The target is a DNA starvation/stationary phase protection protein from bacteria, and the stretch used here may be only one domain of it. Proteins of this family are known for shielding DNA during starvation and oxidative stress. The binder is a minibinder of 85 residues. Structures and binding outcomes alike were computed in this work, and nothing was measured at the bench.

Target sequence: MKDLRTVTPGAVKVKTGVEAPEAVAEKLAEILSGTYDLLIRTHEVHWNIEGPMFYGVHMLTETQYGELFAATDELAERIRALGHLAPATPGALLDTDAKGTKAKAGAAAMITALKDRHEALSRACHEGITLAEDSGDPVTADMLTARSAAHEKAAWMLRSMAAG

Starting binder sequence: SSRADRLRLAMVFIEDGKFALLLKDDDEVVESVTMSADMDDDEFDRRVDAFIEAAKEEGANWPPEDVRKLAWLAWKDAQYLEANQ

Folding the sequences together gives this model.
């Protein structure tokens, strides 16, 4: 029987001084997965928001899913720069067993759910920063610092709209 | 934590065509500016600038452009609600 694996892209050793690049790449893949999940949930709110905050939330979430989409490319490219394959299949990127937004959730609940997920991703970024620093990877630490700031700003904006 | 960490921004709908920007320390409103859907751009800017300056004097350190964006979104909400009653 013919061997169907004629070319297998895989991990390569990069010589940039990063210790244990596999562990950093794995953490980035976790954050990439969470970023895609939040992107889809931000689309859910964008499409389904109703009520007196409709227009503002519709416009804010449009900005936010655009930022999240750009972030996925940055995370995946950093995984590649560390010498590892970026996860690229729906099963590798998304938790298909996760529950979606409940039908007929009120606007405040939808907004709070997005805020909470931004905060959770910021905490994951903080963990990644520590790991990257311990691994001698200042580029990843800097990138995740920027990601954390973006998530915390997004959470602040969502919270500010829901507070009223 | 510091006062800057306790301060919160809220946009509160008052009635058709009106909302408020609130600066809160926990649950206490320490500054507010009433806004209306029918303001022109100059009046909107003046009121948001006054709020941003008052918030800064209370210890807030939010970037002014981000406060303005949130206020602008609430302003568009008020305009949308008024037009679609």

The site on the target has two neighborhoods. One is a helix near the chain's end, with Lys153, Trp156, Met157, Arg159, Ser160 and Met161. The other runs from a loop, Gly51 to Met53, into a helix with Phe54, Tyr55, Gly56, Met59 and Leu60. It is a largely greasy, aromatic surface with a few charges and some exposed backbone.

The binder met it with its first strand and its second helix. On the strand, Leu9 and Met11 lay against the end helix. On the helix, Asp66 paired with the target's Lys153, Leu70 and Leu73 covered the greasy middle, and Asp77, Tyr80 and Leu81 reached the loop side. That was our first reference.

## Design 1: positions 8 and 70

We began with Arg8→Lys/Leu70→Thr. On the binder's strand, Arg8 sat close to the target's Arg159, a like charge. On the helix, Leu70 lay against Trp156 and Met157.

The predicted affinity flag went down, and a long way down, so the reference stayed as it was. The model could not settle on a trustworthy placement for this binder, so there were no new contacts to read. One likely contributor is Thr70, which is smaller and more polar than leucine and so a poorer match for a greasy patch.

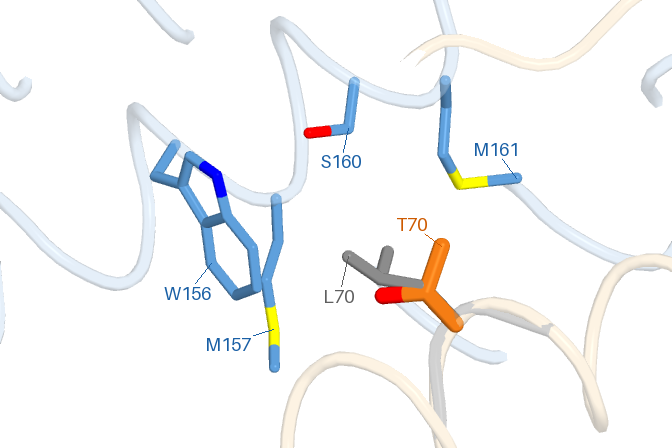
Leu70→Thr in orange over the old leucine in gray, laid onto the earlier design's pose, with the target's Trp156, Met157, Ser160 and Met161 in blue. Here and below, any dashes link polar atoms that lie close in one sampled model; a bond that most other predictions lack is treated as absent in the text.

## Design 2: positions 67 and 80

Next came Val67→Arg/Tyr80→Trp, both on the binder's helix. Val67 only grazed the target's Trp156. Tyr80 rested on Phe54 and Tyr55.

Honestly, this design looked like a big step backward in the predictions, and the reference held. Again no reliable placement emerged. Arginine brings bulk and charge to a spot beside a tryptophan, and Trp80 is larger than the tyrosine it replaced; either may have hurt, and the pair can't tell us which.

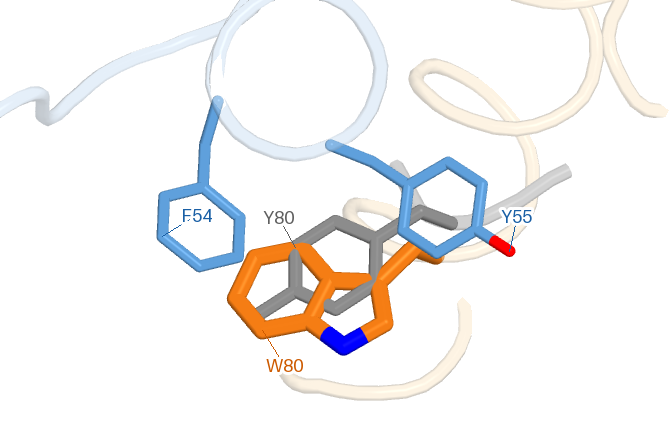
Tyr80→Trp, shown with the target's Phe54 and Tyr55.

## Design 3: positions 77 and 85

The third was Asp77→Asn/Gln85→Arg. Asp77 touched the target's Met53 and Tyr55, and its side chain hydrogen-bonded to the backbone of Tyr55 and Gly56. Gln85, at the binder's tail, had no steady contact.

Predicted binding change: a large decrease. The reference was unchanged. With no dependable pose, the contacts could not explain the drop, and neither edit could be singled out.

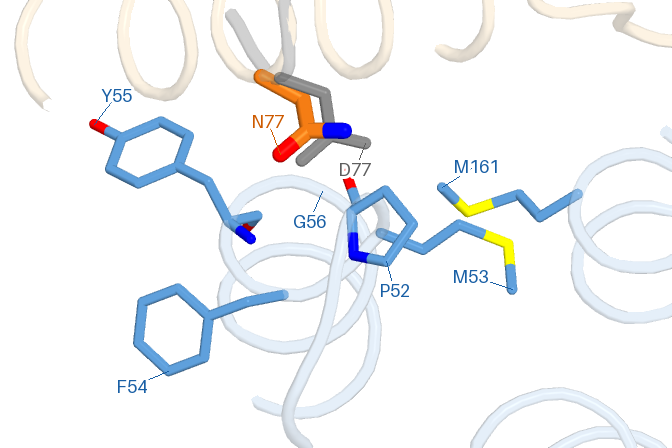
Asp77→Asn laid onto the earlier design's pose, with the target's Pro52, Met53, Phe54, Tyr55, Gly56 and Met161.

## Design 4: positions 66 and 77

Asp77→Asn came back here with a different partner: Asp66→Asn/Asp77→Asn. Asp66 made a salt bridge with the target's Lys153 and also touched Trp156 and Met157. Asp77 was as we just left it.

This one was classified, by prediction, as strongly affinity-enhancing. Both edits were carried forward into a new reference.

Asn66 lost the salt bridge but stayed against Lys153 and Trp156. Asn77 kept its side-chain hydrogen bonds to the backbone of Tyr55 and Gly56 and added one to Pro52. Elsewhere, Phe13 reached Met53 and Lys76 reached Met59, while Leu73 let go of Gly56 and Leu81 of Pro52. A neutral amide may suit this stretch of exposed backbone better than a full negative charge, though the two edits share the credit.

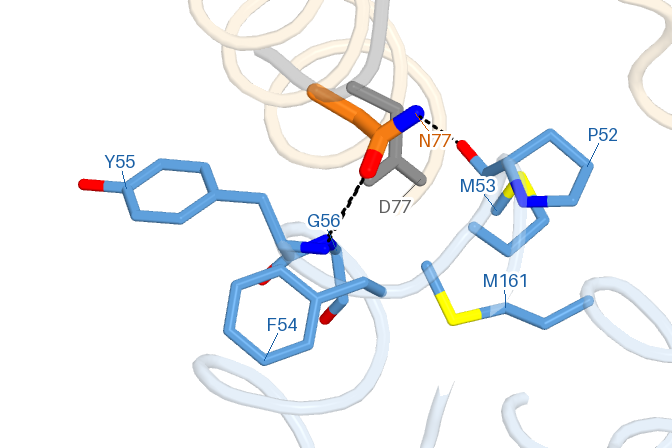
Asp77→Asn, with the target's Pro52, Met53, Phe54, Tyr55, Gly56 and Met161.

## Design 5: positions 9 and 80

Then Leu9→Phe/Tyr80→Leu. Leu9, on the strand, lay against the target's Trp156 and Ser160. Tyr80 still sat on Phe54 and Tyr55.

The predicted affinity flag read down, by a wide margin, and the reference stayed put. No pose could be trusted. Leu80 gives up an aromatic ring that had faced two aromatic residues, which may be part of the story.

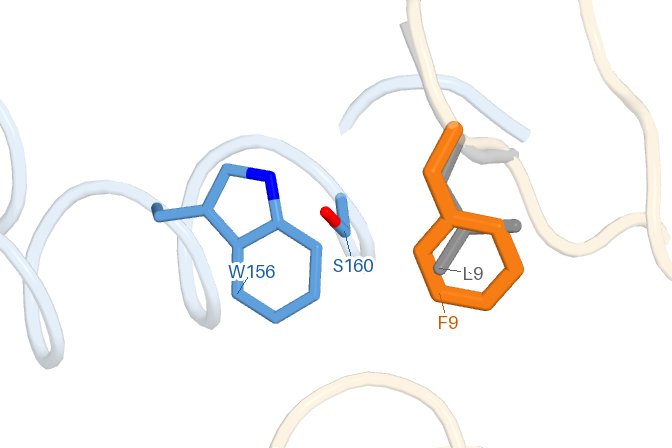
Leu9→Phe laid onto the earlier design's pose, beside the target's Trp156 and Ser160.

## Design 6: positions 11 and 81

Now Met11→Leu/Leu81→Phe. Met11 rested on the target's Met161. Leu81, near the end of the helix, was only just in reach of Pro52.

Honestly, this design looked like a plain improvement, as far as predictions go. Both edits joined the reference.

Leu11 stayed on Met161 and gained a backbone-to-backbone hydrogen bond with Ser160. Phe81 lay firmly on Pro52 and also met Phe54. Leu9's backbone picked up a hydrogen bond to Ser160 as well. The larger aromatic ring at 81 probably covered more of that greasy corner, but the edits were not tested apart.

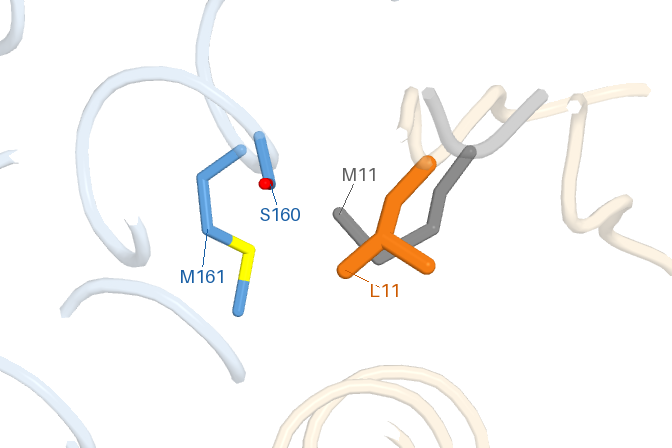
Met11→Leu, with the target's Ser160 and Met161.

## Design 7: positions 13 and 31

The next pair was Phe13→Leu/Glu31→Asp. Phe13, on the first strand, touched the target's Pro52. Glu31 sat on another strand, with no steady contact.

Predicted binding change: essentially none. The reference was kept without these edits.

Leu13 held Pro52 and added Met53, while Leu9 lost Ser160 and Asn66 lost Met157. Asp31 still touched nothing. Swapping one greasy side chain for another at 13 seems to have left the local chemistry much the same.

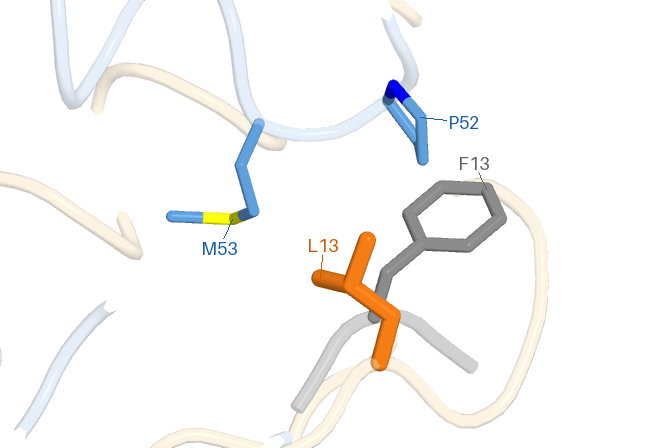
Phe13→Leu, with the target's Pro52 and Met53.

## Design 8: positions 9 and 73

Leu9→Val/Leu73→Val trimmed two leucines at once. Leu9 covered the target's Trp156 and Ser160, with a backbone hydrogen bond to Ser160. Leu73 sat in the middle of the helix, against Met59, Leu60 and Met161.

The predicted classification was strongly affinity-reducing, and the reference did not move. The placement was unreliable once more. Valine is greasy too, but smaller, so lost coverage is a fair guess.

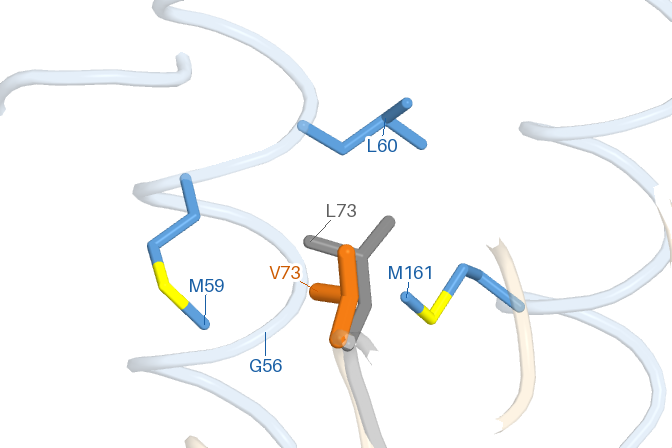
Leu73→Val laid onto the earlier design's pose, with the target's Gly56, Met59, Leu60 and Met161.

## Design 9: positions 66 and 80

We returned to the helix with Asn66→Met/Tyr80→Ala. Asn66 touched the target's Lys153, Trp156 and Met157; Tyr80 touched Phe54 and Tyr55.

The predicted affinity flag dropped steeply, and the reference stood. There was no pose to rely on. Alanine removes nearly all of the tyrosine's side chain, a likely loss against two aromatic residues, though Met66 could have contributed.

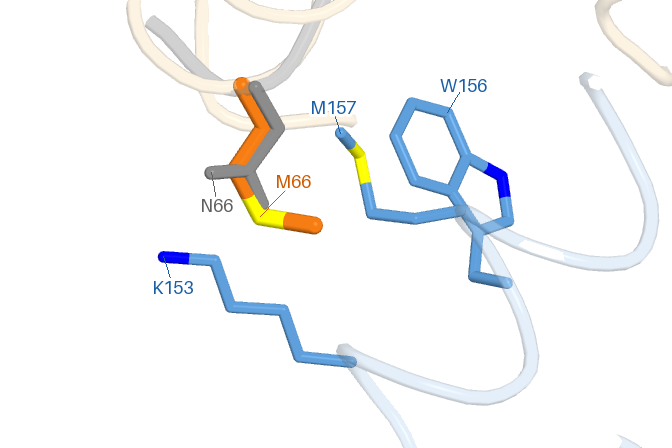
Asn66→Met, with the target's Lys153, Trp156 and Met157.

## Design 10: positions 2 and 13

Then Ser2→Glu/Phe13→Glu. Ser2, in a loop at the binder's start, had no steady contact. Phe13 was on the target's Pro52.

Honestly, the predictions made this look like a large step backward. The reference was retained.

This time there was a pose. Glu13 still lay on Pro52, and Glu2 still touched nothing. Phe19 newly met Pro52 and Met53, and Trp72 met Met59, while Leu9, Asn66 and Leu73 lost contacts with Ser160, Met157 and Met161. A charged side chain against a proline is a plausible mismatch.

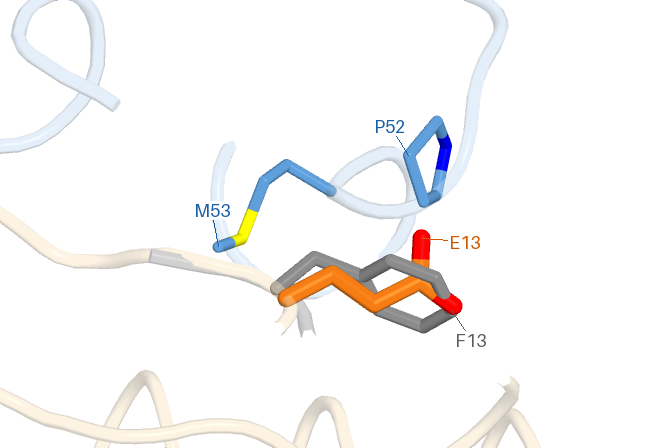
Phe13→Glu, with the target's Pro52 and Met53.

## Design 11: positions 13 and 69

Position 13 came up again in Phe13→Pro/Lys69→Glu. Phe13 was on Pro52 as before, and Lys69, on the helix, lay along the target's Met157.

Predicted binding change: a clear increase. Both edits were taken into the reference.

Pro13 covered Pro52 and Met53. Glu69 kept Met157 and formed a salt bridge with Lys153. Leu9 lost Ser160's side of its packing, and Asn66 lost Met157. Opposite charges at 69 and Lys153 offer a sensible reason, but the proline came along too, so the gain belongs to the pair.

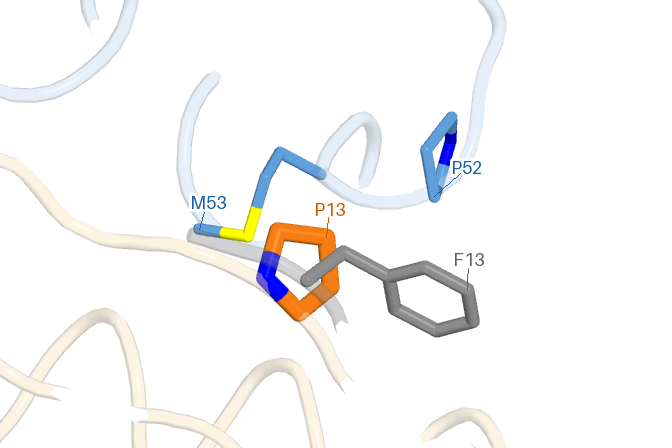
Phe13→Pro, with the target's Pro52 and Met53.

## Design 12: positions 77 and 80

Next, Asn77→Gly/Tyr80→Phe. Asn77's side chain hydrogen-bonded to the backbone of the target's Pro52, Tyr55 and Gly56. Tyr80 was on Phe54 and Tyr55.

By prediction this was classified as affinity-reducing, plainly so, and the reference was left alone.

Gly77 made only faint contact with Tyr55 and Met59. Phe80 kept both of its aromatic neighbors, but Phe81 lost Phe54. Glycine has no side chain to make those hydrogen bonds, which is the likeliest reason.

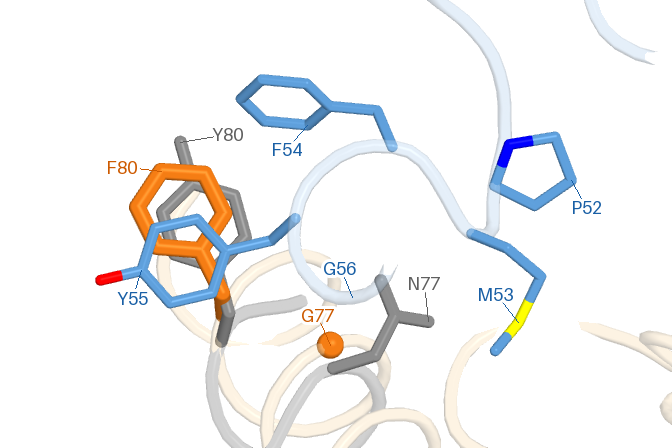
Asn77→Gly and Tyr80→Phe, with the target's Pro52, Met53, Phe54, Tyr55 and Gly56.

## Design 13: positions 66 and 77

Asn66→Pro/Asn77→Lys changed both asparagines. Asn66 touched the target's Lys153 and Trp156, and Asn77 held its backbone hydrogen bonds.

The predicted affinity flag was sharply down, with no change to the reference. The model found no convincing placement. Proline tends to disrupt a helix, and position 66 is in one, so that may matter as much as anything at the surface.

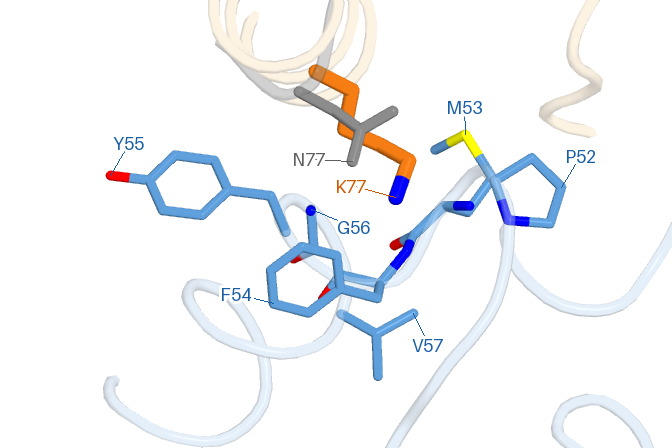
Asn77→Lys laid onto the earlier design's pose, with the target's Pro52, Met53, Phe54, Tyr55, Gly56 and Val57.

## Design 14: positions 70 and 76

Then Leu70→Asn/Lys76→Leu. Leu70 now covered the target's Trp156, Met157, Ser160 and Met161. Lys76 lay along Met59.

Honestly, it looked like a steep step backward, again by prediction, and the reference remained. No usable pose came out. A polar asparagine in place of a leucine facing tryptophan and methionines is a likely weakness.

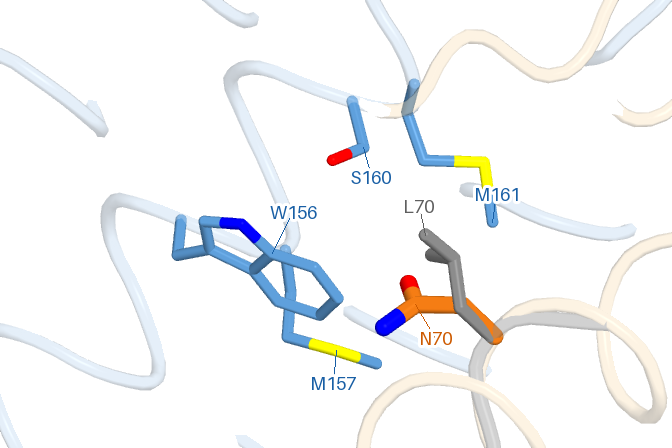
Leu70→Asn laid onto the earlier design's pose, with the target's Trp156, Met157, Ser160 and Met161.

## Design 15: positions 69 and 81

Glu69→Lys/Phe81→Leu undid two earlier changes together. Glu69 had its salt bridge with the target's Lys153 and its contact with Met157. Phe81 sat on Pro52 and Phe54.

Predicted binding change: a large decrease, so the reference kept both residues. The pose was not dependable. Lys69 would put a like charge near Lys153, and Leu81 is smaller than phenylalanine; both could count.

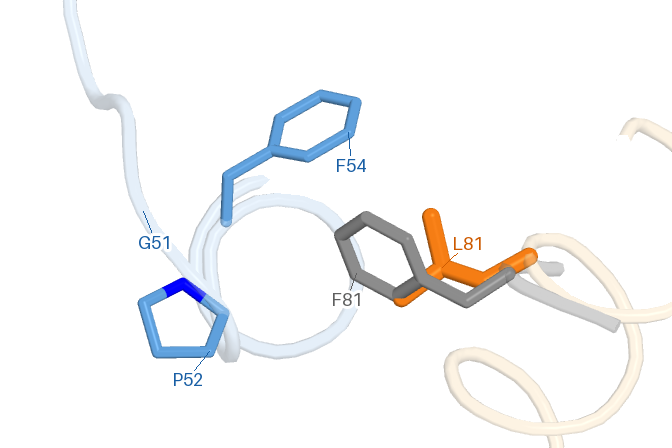
Phe81→Leu laid onto the earlier design's pose, with the target's Gly51, Pro52 and Phe54.

## Design 16: positions 9 and 11

On the strand, we had Leu9→Phe/Leu11→Tyr. Leu9 touched the target's Trp156, with a backbone hydrogen bond to Ser160. Leu11 shared a backbone-to-backbone hydrogen bond with Ser160 and rested on Met161.

The predicted classification was affinity-reducing, and the reference stayed.

Phe9 kept both of Leu9's interactions. Tyr11 lost Ser160 and Met161 and turned up against Met53 instead. Lys76 gained Tyr55, and Phe81 lost Phe54. The bulkier, more polar tyrosine probably fitted less well where leucine had been.

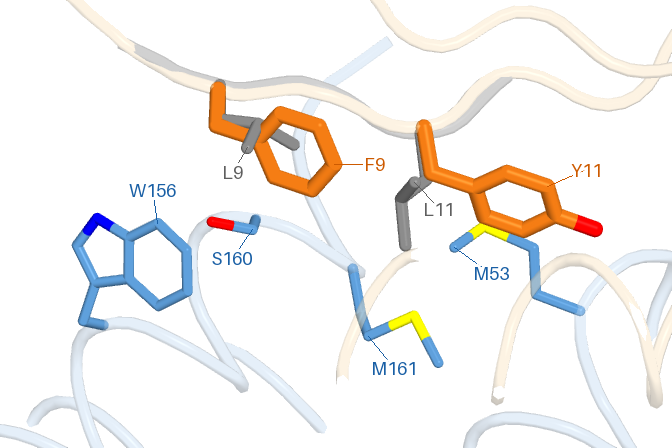
Leu11→Tyr and Leu9→Phe, with the target's Met53, Trp156, Ser160 and Met161.

## Design 17: positions 8 and 76

Arg8→Glu/Lys76→Leu reads well on paper: Arg8 sat near the target's Arg159, a like charge, and Lys76 lay on greasy Met59.

The predicted affinity flag nevertheless fell far, and the reference was untouched.

Glu8 made no steady contact. Leu76 kept Met59 and added Tyr55. Some contacts appeared elsewhere, but Pro13 lost Met53, Val67 lost Trp156 and Leu70 lost Met161. Those losses are modest, and the contacts don't really explain so large a drop.

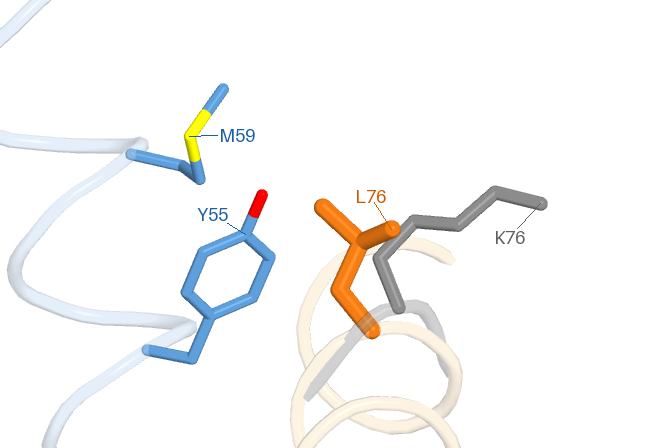
Lys76→Leu, with the target's Tyr55 and Met59.

## Design 18: positions 10 and 62

Last, Ala10→Ser/Trp62→Val. Ala10 skimmed the target's Ser160 and Ala163. Trp62, in a loop, lay against Trp156.

Honestly, this looked like a plain step backward in the predictions, and the reference was not replaced.

Ser10 skimmed the same two residues, and Val62 still touched Trp156. Leu9's backbone lost its hydrogen bond to Ser160, and Val67 lost Trp156. Valine offers far less surface than tryptophan, and no aromatic ring, which may be why.

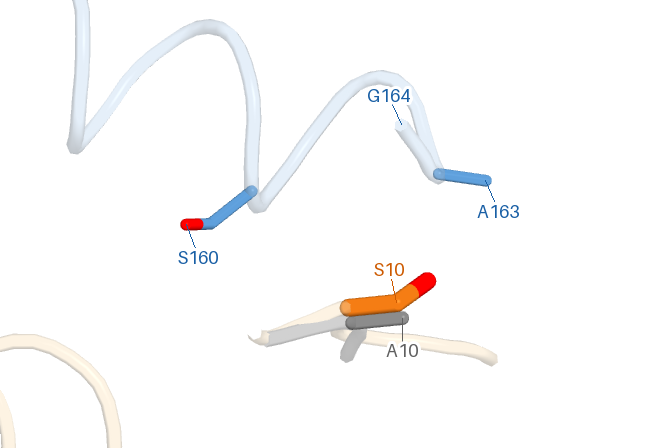
Ala10→Ser, with the target's Ser160, Ala163 and Gly164.

## Where the reference ended up

The best design overall was the one that took in Phe13→Pro/Lys69→Glu, on top of Asp66→Asn/Asp77→Asn and Met11→Leu/Leu81→Phe. Its predicted binding was far better than the start's, and its modelled interface was a confident one.

Final binder sequence: SSRADRLRLALVPIEDGKFALLLKDDDEVVESVTMSADMDDDEFDRRVDAFIEAAKEEGANWPPENVRELAWLAWKNAQYFEANQ

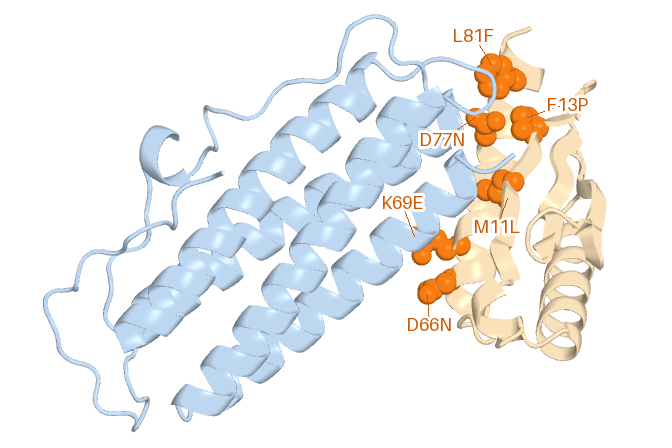
The whole final complex, with the target in pale blue, the binder in pale orange, and the side chains that differ from the start as orange spheres.

## What this target wants from a binder

The predictions favor a greasy core on the binder's helix. Leu70 and Leu73 faced Trp156, Met157, Met59, Leu60 and Met161, and polar swaps at 70 or a shorter valine at 73 appeared only in designs that fell far. On the strand, leucine was favored at 9 and 11, and Trp62 was worth keeping against Trp156.

At the loop side, they favor an aromatic pair: Tyr80 on Phe54 and Tyr55, and Phe81 on Pro52 and Phe54. Every replacement of Tyr80 sat in a losing design, even the close match phenylalanine, though always with a partner edit. Position 13 wants something uncharged against Pro52: phenylalanine and leucine came out level, proline was in a winning pair, and glutamate in a losing one.

For polar contacts, they favor asparagine at 77, whose side chain can bond to the exposed backbone of Pro52, Tyr55 and Gly56; glycine and lysine there both came with losses. Near Lys153, a glutamate at 69 is favored, with asparagine at 66.

What to avoid, then, is polar or shortened side chains in the greasy core, proline inside the helix, and positive charge at 69. Positions 8 and 76 call for caution: changes there went with large predicted losses, but always in pairs, and the contacts never showed why.